# An antibody Fv against phosphoglycolate phosphatase

The starting design was an antibody Fv modelled against a largely charged surface of phosphoglycolate phosphatase. All structures and binding outcomes here were computational estimates, and none was measured.

Target: MKIEAIVFDVDGVLLDSFESWYTSFNQTLIEFGKEPVTKETYREIFWGPSVEEDLKRYNLGKDAVEAALRNQRNAVHLMKLHEKVHETLDSLKDFKLGVATNTPRINLDRTFNYFDLYKYFDVVMCLDDVERPKPYPDMLLKASELLKVPIENMVFIGDTDSDMAAAKGAGCQFIGIKIGDKKVNGIKDLLPILYS

Starting design: VH: QVQLQQSGPRLVRPSQTLSLTCAISGDSVLGPNLSWSWIRQSPSRGLEWLGRTGKSSYWGNEYAVSVKSRITVNPDTSRNQFTLQLNSVTPEDTALYYCARASYLRREPGFFYWGQGTLVTVSS VL: QSALTQPASVSGSPGQSITISCTGTSSDIGGSNLVTWYQQHPDKAPKVLLYYVNERASGVSSRFSGSKSGNTASLTISGLQAEDQADYHCSSLTDGGKWVFGGGTKLTVL

Here is the predicted structure of the unmutated complex.
């Protein structure tokens, strides 16, 4: 099967965003009278699920979710692009390119404007665009529809079990950043695989 | 394939509300990566962006400072269209009004698709 | 007053090159990569020539090129032809998320 479209997750794939989300999460816990967590605990338990799911573990509701998202928007300066993201995306111009992320639109827009990323993509799907976020397949199926590419000719690039599950449920191909059966160490390593 | 079709009155009296409609085919007014704008043109001011509606939280509903107190742009999802409401018009609002689609993505960014234009005269 | 400054008119002879400037500030031209140039013939809607400063729209001749330096973007038309006689507009998306246009430039082909 020929690959016609490549869809990317954002956090952990295009961006090193751990510090931004970790800092904003702990700021929110403190604001709501909870103890901050260590980086090890955050990576093991809270990295991957949505902010809403994470805060439910503390019995915190919508006010805390809004605070966490606001705190993250104020911490976009703690994010970094992964190595050679701009160059890699430029080299993939022969494909249709998309994004599928569990990040809410308001936070995604702040981040993508900061890093000038919108110009690379033919479709950008975020949390607000679907009823069921990853690990459900809904984002990937909608991206396939909007790109007008058969789902089997699409590959999803992700870094979490949630990403792998979404790709499996959608029936698209998957390449993992350090995860899964077909994997690479970073986005810069995709060119040999996609152009072979 | 994307087409924008405008409708509305061509003559409006001062102090009244100018109302225009833009019907969309080939796209959705609620498209996740799109916004829908009104732009007007006059000999004295050239092209002037007035405002937009859209799904994006950052690039969604926004208005030009010059008209912000008088303007509303709204989607109509049931008819796949969007509208301009410009209140308290004066003869200085006489212009050729366009609707247009904006995109921020790789393909066809900015204003690639325009309505046919509606010349609106504000006169008593 | 338009937010971006263009010359009101320029002229050139067939075969020559001309350049139209579009000057703004750091919050629009200087800070934006979504600088767009439009051609508009009489009684027609504007048509995109260039976007992202220098990317040509589909079907646009390579005679049209663009650049940006500091707060000034430029449209260059080489090998001027009679059908290039039109109005030319620039636009940018500001860092505040608002669109701005230049005042327009009337190109006369002599």

Numbering is sequential along each chain. Binder residues are marked VH or VL; all others are the target's.

In CDR-H3, VH Arg106 lay along Lys119, Tyr120 and Phe121 and hydrogen-bonded to the target's backbone, while both it and VH Arg107 formed salt bridges with Asp122. In CDR-H1, VH Asn33 bonded to the backbone of Val124. CDR-H2 met the helical stretch from Arg105 to Asn113, and the light chain reached Asp116 and Lys119. Each step was compared with the baseline, the best design up to that point.

## Step 1: VH Arg107His and VL Asn33Tyr

In this binder, the two swaps reduced predicted binding, and neither was kept. VH His107 offered Asp122 a hydrogen bond in place of a salt bridge, and VL Tyr33 rested against Asp116 where asparagine had hydrogen-bonded. Either loss could have been responsible.

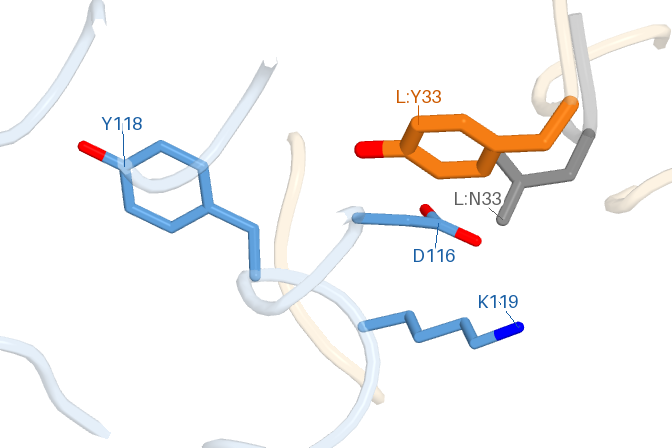
VL Asn33Tyr near Asp116, Tyr118 and Lys119, with the old side chain gray, the new one orange and target residues blue. Here and below, any dashes link polar atoms that lie close in one sampled model; the text goes by what most predictions agree on, which may be fewer bonds.

## Step 2: VH Tyr104Lys and VL Asn33Asp

With these swaps in place, predicted binding was stronger, and both entered the baseline. VH Lys104 hydrogen-bonded to Asn113 and lay against Tyr118, which the tyrosine had only grazed. VL Asp33 gained a salt bridge with Lys119, despite sitting near the like charge of Asp116. Together, the gains apparently outweighed the loss of CDR-H2 contacts with Ile106 and Asp109.

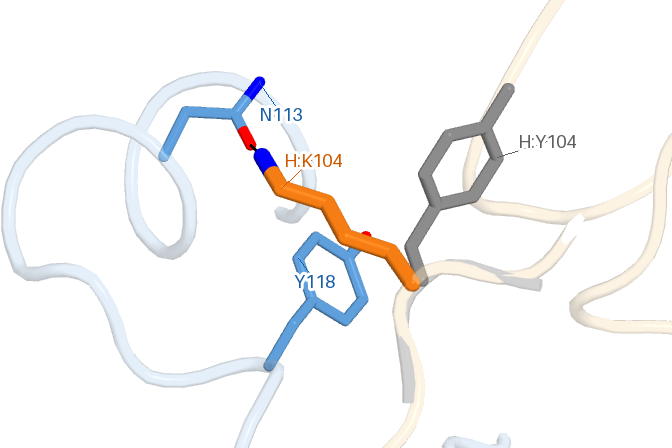
VH Tyr104Lys beside Asn113 and Tyr118.

## Step 3: VH Ser57Asp, Tyr58Phe, Arg106Gln and Arg107Ile

The computed verdict was much worse binding, and the set was discarded. The variant could not be placed reliably, so its contacts were unknown. Removing both positive partners of Asp122 was a plausible cause, though the CDR-H2 swaps may have contributed.

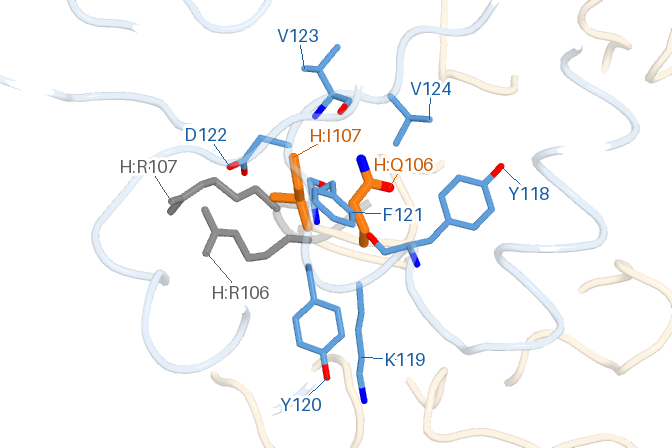
VH Arg106Gln and Arg107Ile, superimposed on the earlier design's pose beside Tyr118 through Val124.

## Step 4: VL Tyr52Asp

Predicted binding deteriorated sharply after this swap, so the tyrosine stayed. Its ring, in CDR-L2, had rested against Lys119. Aspartate scarcely reached that lysine, and the salt bridge from VL Asp33 also disappeared. A short acid seemed a poor substitute for a broad aromatic surface, even beside a positive charge.

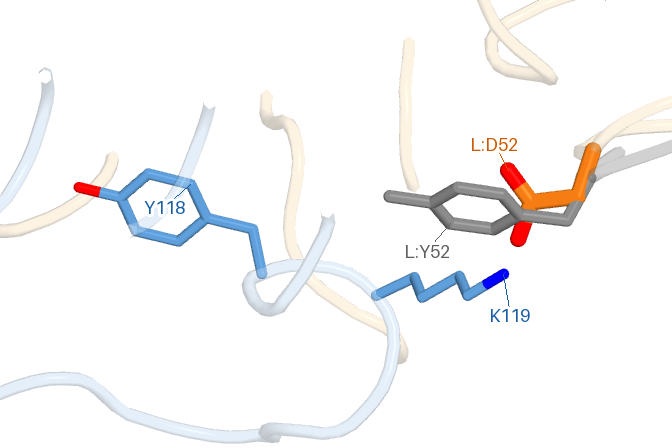
VL Tyr52Asp near Tyr118 and Lys119.

## Step 5: VH Asn33Arg, Arg106Lys and Arg107Ile, with VL Tyr52His

This variant's predicted affinity decreased greatly, and it was dropped. The replaced residues had engaged Val124, Asp122 and Lys119, and no dependable binding arrangement emerged without them. Keeping a positive charge through VH Lys106 was not enough in this combination.

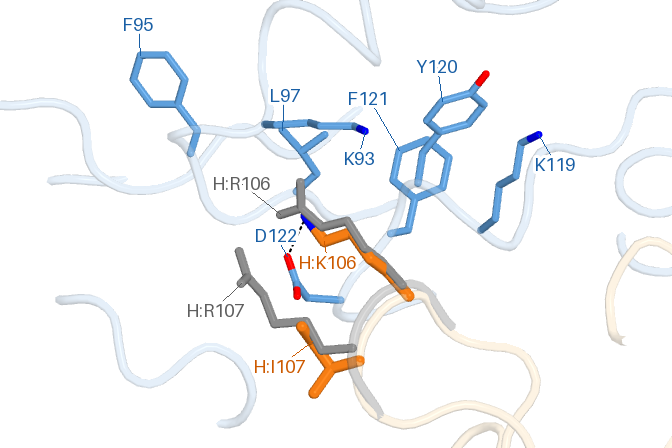
VH Arg106Lys and Arg107Ile near Lys93, Phe95 and Lys119 through Asp122.

## Step 6: VH Asn33Val and Tyr58Asn

This pair was a large predicted setback and was rejected. Valine lacked the amide that could bond to the Val124 backbone, and asparagine lacked the ring that had leaned on Tyr118. With the variant's placement uncertain, neither explanation could be confirmed.

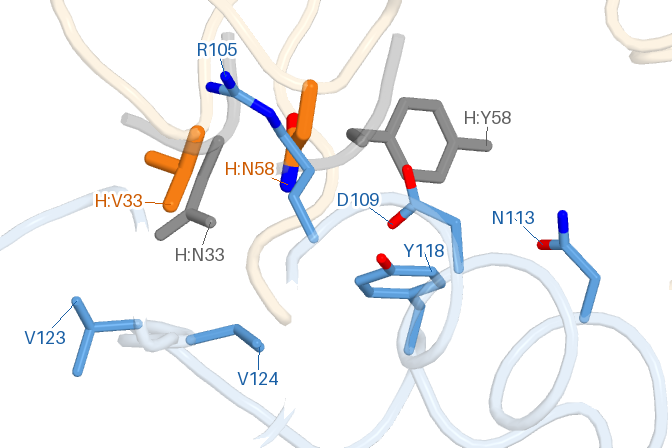
VH Tyr58Asn and Asn33Val, overlaid on the earlier design's pose near Asp109, Asn113, Tyr118 and Val124.

## Step 7: VH Tyr58Leu, Arg106Leu and Arg107Pro, with VL Glu55Ala

These swaps greatly reduced predicted binding, and the baseline stood. No trustworthy complex was obtained. Both salt-bridge partners of Asp122 were again removed, and proline may have distorted CDR-H3. VL Glu55 had made no consistent contact with the target.

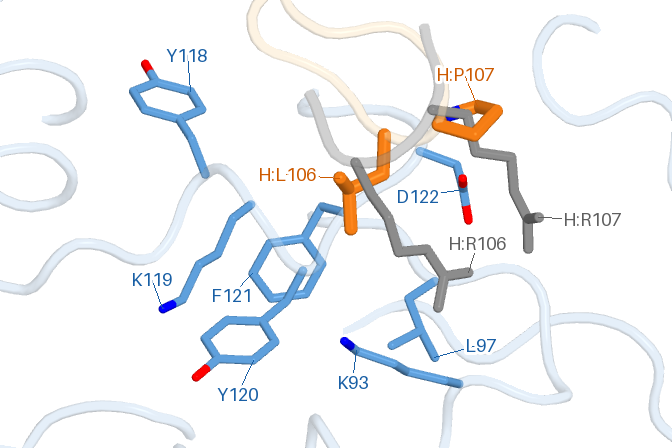
VH Arg106Leu and Arg107Pro, placed on the earlier design's pose beside Lys93 and Tyr118 through Asp122.

## Step 8: VH Lys55Arg

With this swap in place, predicted binding was about the same as for the baseline, and it was not adopted. The CDR-H2 lysine had only brushed Arg105, whereas arginine formed a salt bridge with Asp129. That pairing may have done little more than repay the cost of shedding water.

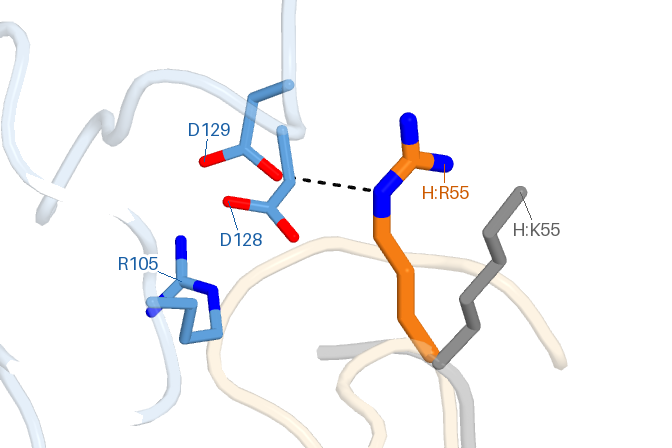
VH Lys55Arg near Arg105, Asp128 and Asp129.

## Step 9: VH Ser35Tyr

The computed verdict was improved binding, and the swap joined the baseline. The CDR-H1 serine had made no lasting contact, and tyrosine only skimmed Arg105. However, VH Ser56 gained a hydrogen bond to Asp128 and VH Trp59 settled against Ile106, suggesting that the ring helped indirectly by seating CDR-H2.

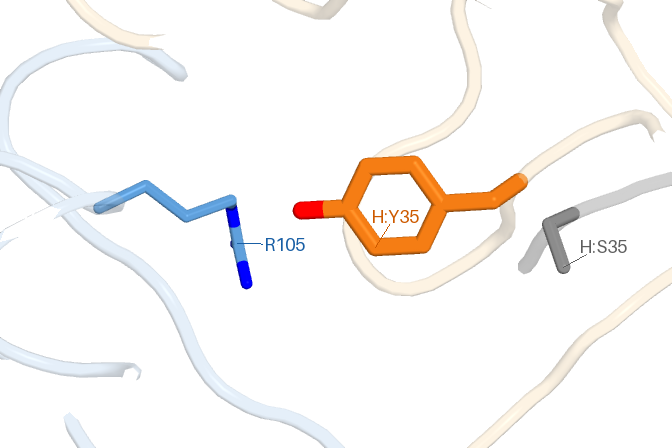
VH Ser35Tyr beside Arg105.

## Step 10: VH Pro32Val and Tyr58Asn, with VL Asp33Asn and Tyr52Leu

Modelled binding deteriorated badly after these swaps, and none was retained. VH Pro32 had fitted against Met125, Asp129 and Leu146; valine kept only Leu146. VH Tyr58, by then lying against Val65, Leu69 and Pro104, gave way to an asparagine with no stable partner. Both VL swaps loosened the hold on Lys119. The losses probably added up.

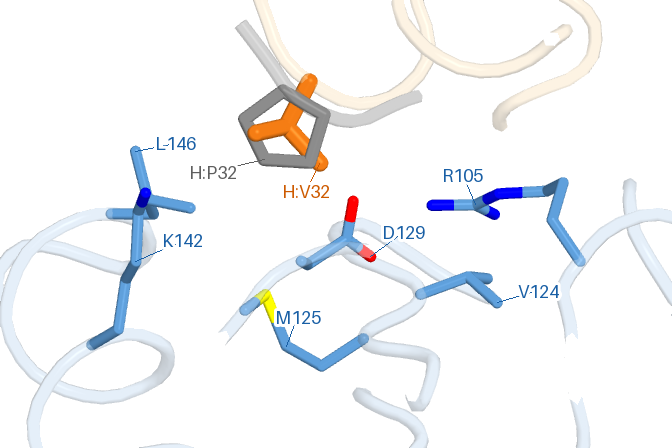
VH Pro32Val near Met125, Asp129 and Leu146.

## Step 11: VH Pro32Lys, Ser56His, Trp59Phe and Arg106His

The variant's expected affinity fell steeply, and it was set aside. Its orientation on the target was unresolved. The swaps changed the partners of Leu146, Asp128, Ile106 and Asp122 at once, so no single one could be blamed.

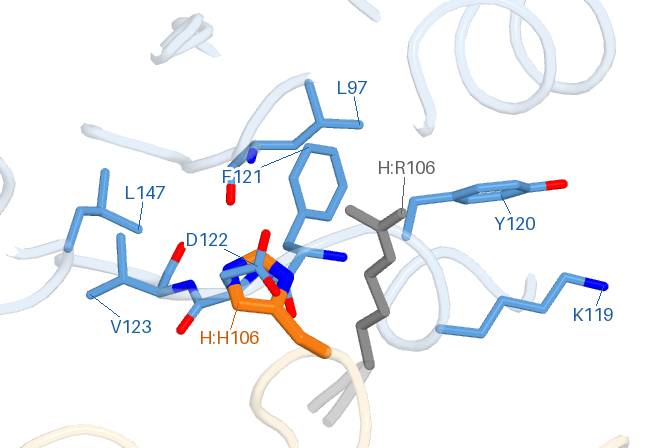
VH Arg106His, superimposed on the earlier design's pose beside Lys119 through Val123.

## Step 12: VH Lys55Arg, Ser57Arg and Lys104Tyr, with VL Gly97Leu

This set was a predicted improvement and became the baseline. Two previously idle positions found partners: VH Arg57 formed a salt bridge with Glu52, and VL Leu97, in CDR-L3, nestled against Asp109, Arg110 and Asn113. The restored VH Tyr104 traded lysine's salt bridge with Asp109 for packing, while VH Tyr35 gained a hydrogen bond to that aspartate. VH Arg55 hardly reached Asp129. Broader coverage probably helped, but the contributions could not be separated.

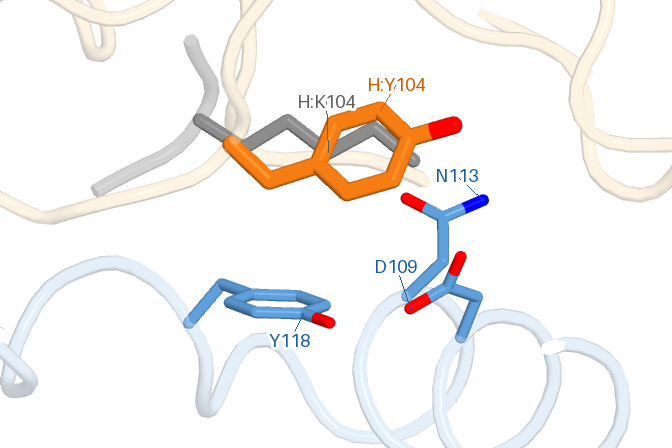
VH Lys104Tyr beside Asp109, Asn113 and Tyr118.

## Step 13: VH Glu108Thr and VL Gly31Leu

In this binder, the pair sharply reduced predicted binding and was discarded. Neither position touched the target much before or after, so direct contacts explained little. Neighbouring VL Ser32 and VL Asp33 lost hydrogen bonds to Asn113 and Asp116, hinting that glycine had permitted a useful CDR-L1 shape.

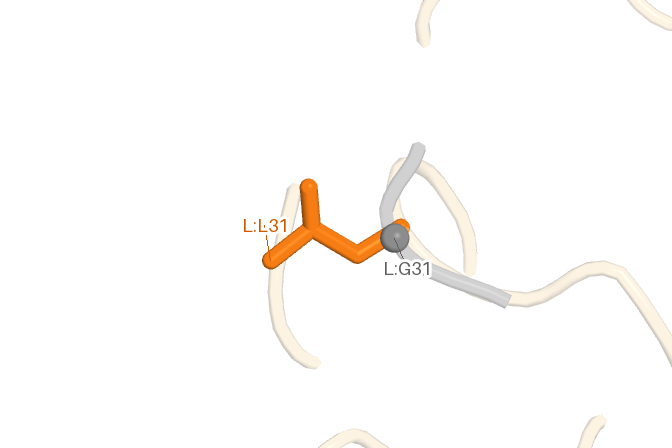
VL Gly31Leu, with no target residue near enough to be drawn.

## Step 14: VL Leu97Arg

With arginine in place, predicted binding was weaker than for the baseline, so leucine remained. Packing against Asp109, Arg110 and Asn113 gave way to a positive charge close to Arg110. Repulsion and lost packing offered a likely explanation.

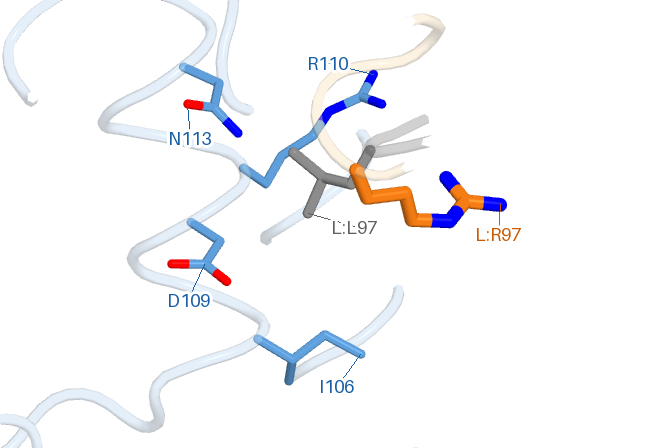
VL Leu97Arg near Ile106, Asp109, Arg110 and Asn113.

## The final design

The best design came from step 12 and was predicted to bind far better than the start. It carried VH Ser35Tyr, Lys55Arg and Ser57Arg, together with VL Asn33Asp and Gly97Leu.

Final design: VH: QVQLQQSGPRLVRPSQTLSLTCAISGDSVLGPNLYWSWIRQSPSRGLEWLGRTGRSRYWGNEYAVSVKSRITVNPDTSRNQFTLQLNSVTPEDTALYYCARASYLRREPGFFYWGQGTLVTVSS VL: QSALTQPASVSGSPGQSITISCTGTSSDIGGSDLVTWYQQHPDKAPKVLLYYVNERASGVSSRFSGSKSGNTASLTISGLQAEDQADYHCSSLTDGLKWVFGGGTKLTVL

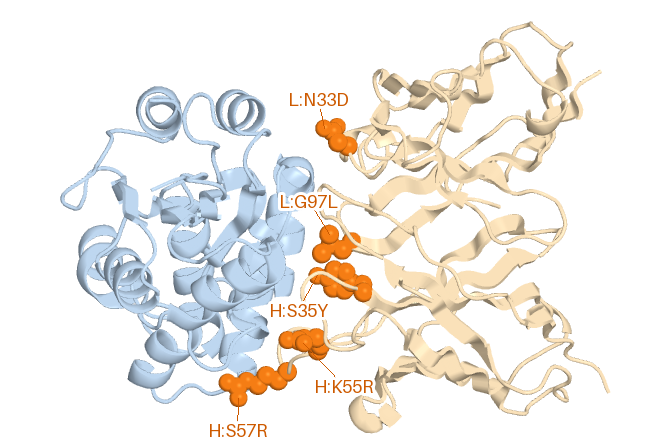
The whole final complex, with the target pale blue, the binder pale orange and side chains differing from the start as orange spheres.

## What the target wanted from a binder

The predictions favored arginines at VH 106 and 107 facing Asp122, asparagine at VH 33 by the Val124 backbone, and packing from VH Pro32, VH Tyr58 and VH Trp59, although these positions were varied only in combinations. Single swaps gave clearer support for tyrosine at VL 52 against Lys119, tyrosine at VH 35 near Arg105, and leucine over arginine at VL 97. Aspartate at VL 33 and arginine at VH 57, complementing Lys119 and Glu52, each arrived within a favorable set.

The predictions disfavored stripping Asp122 of its arginines, replacing the ring beside Lys119, placing a positive charge by Arg110 and, less certainly, adding bulk at VL Gly31.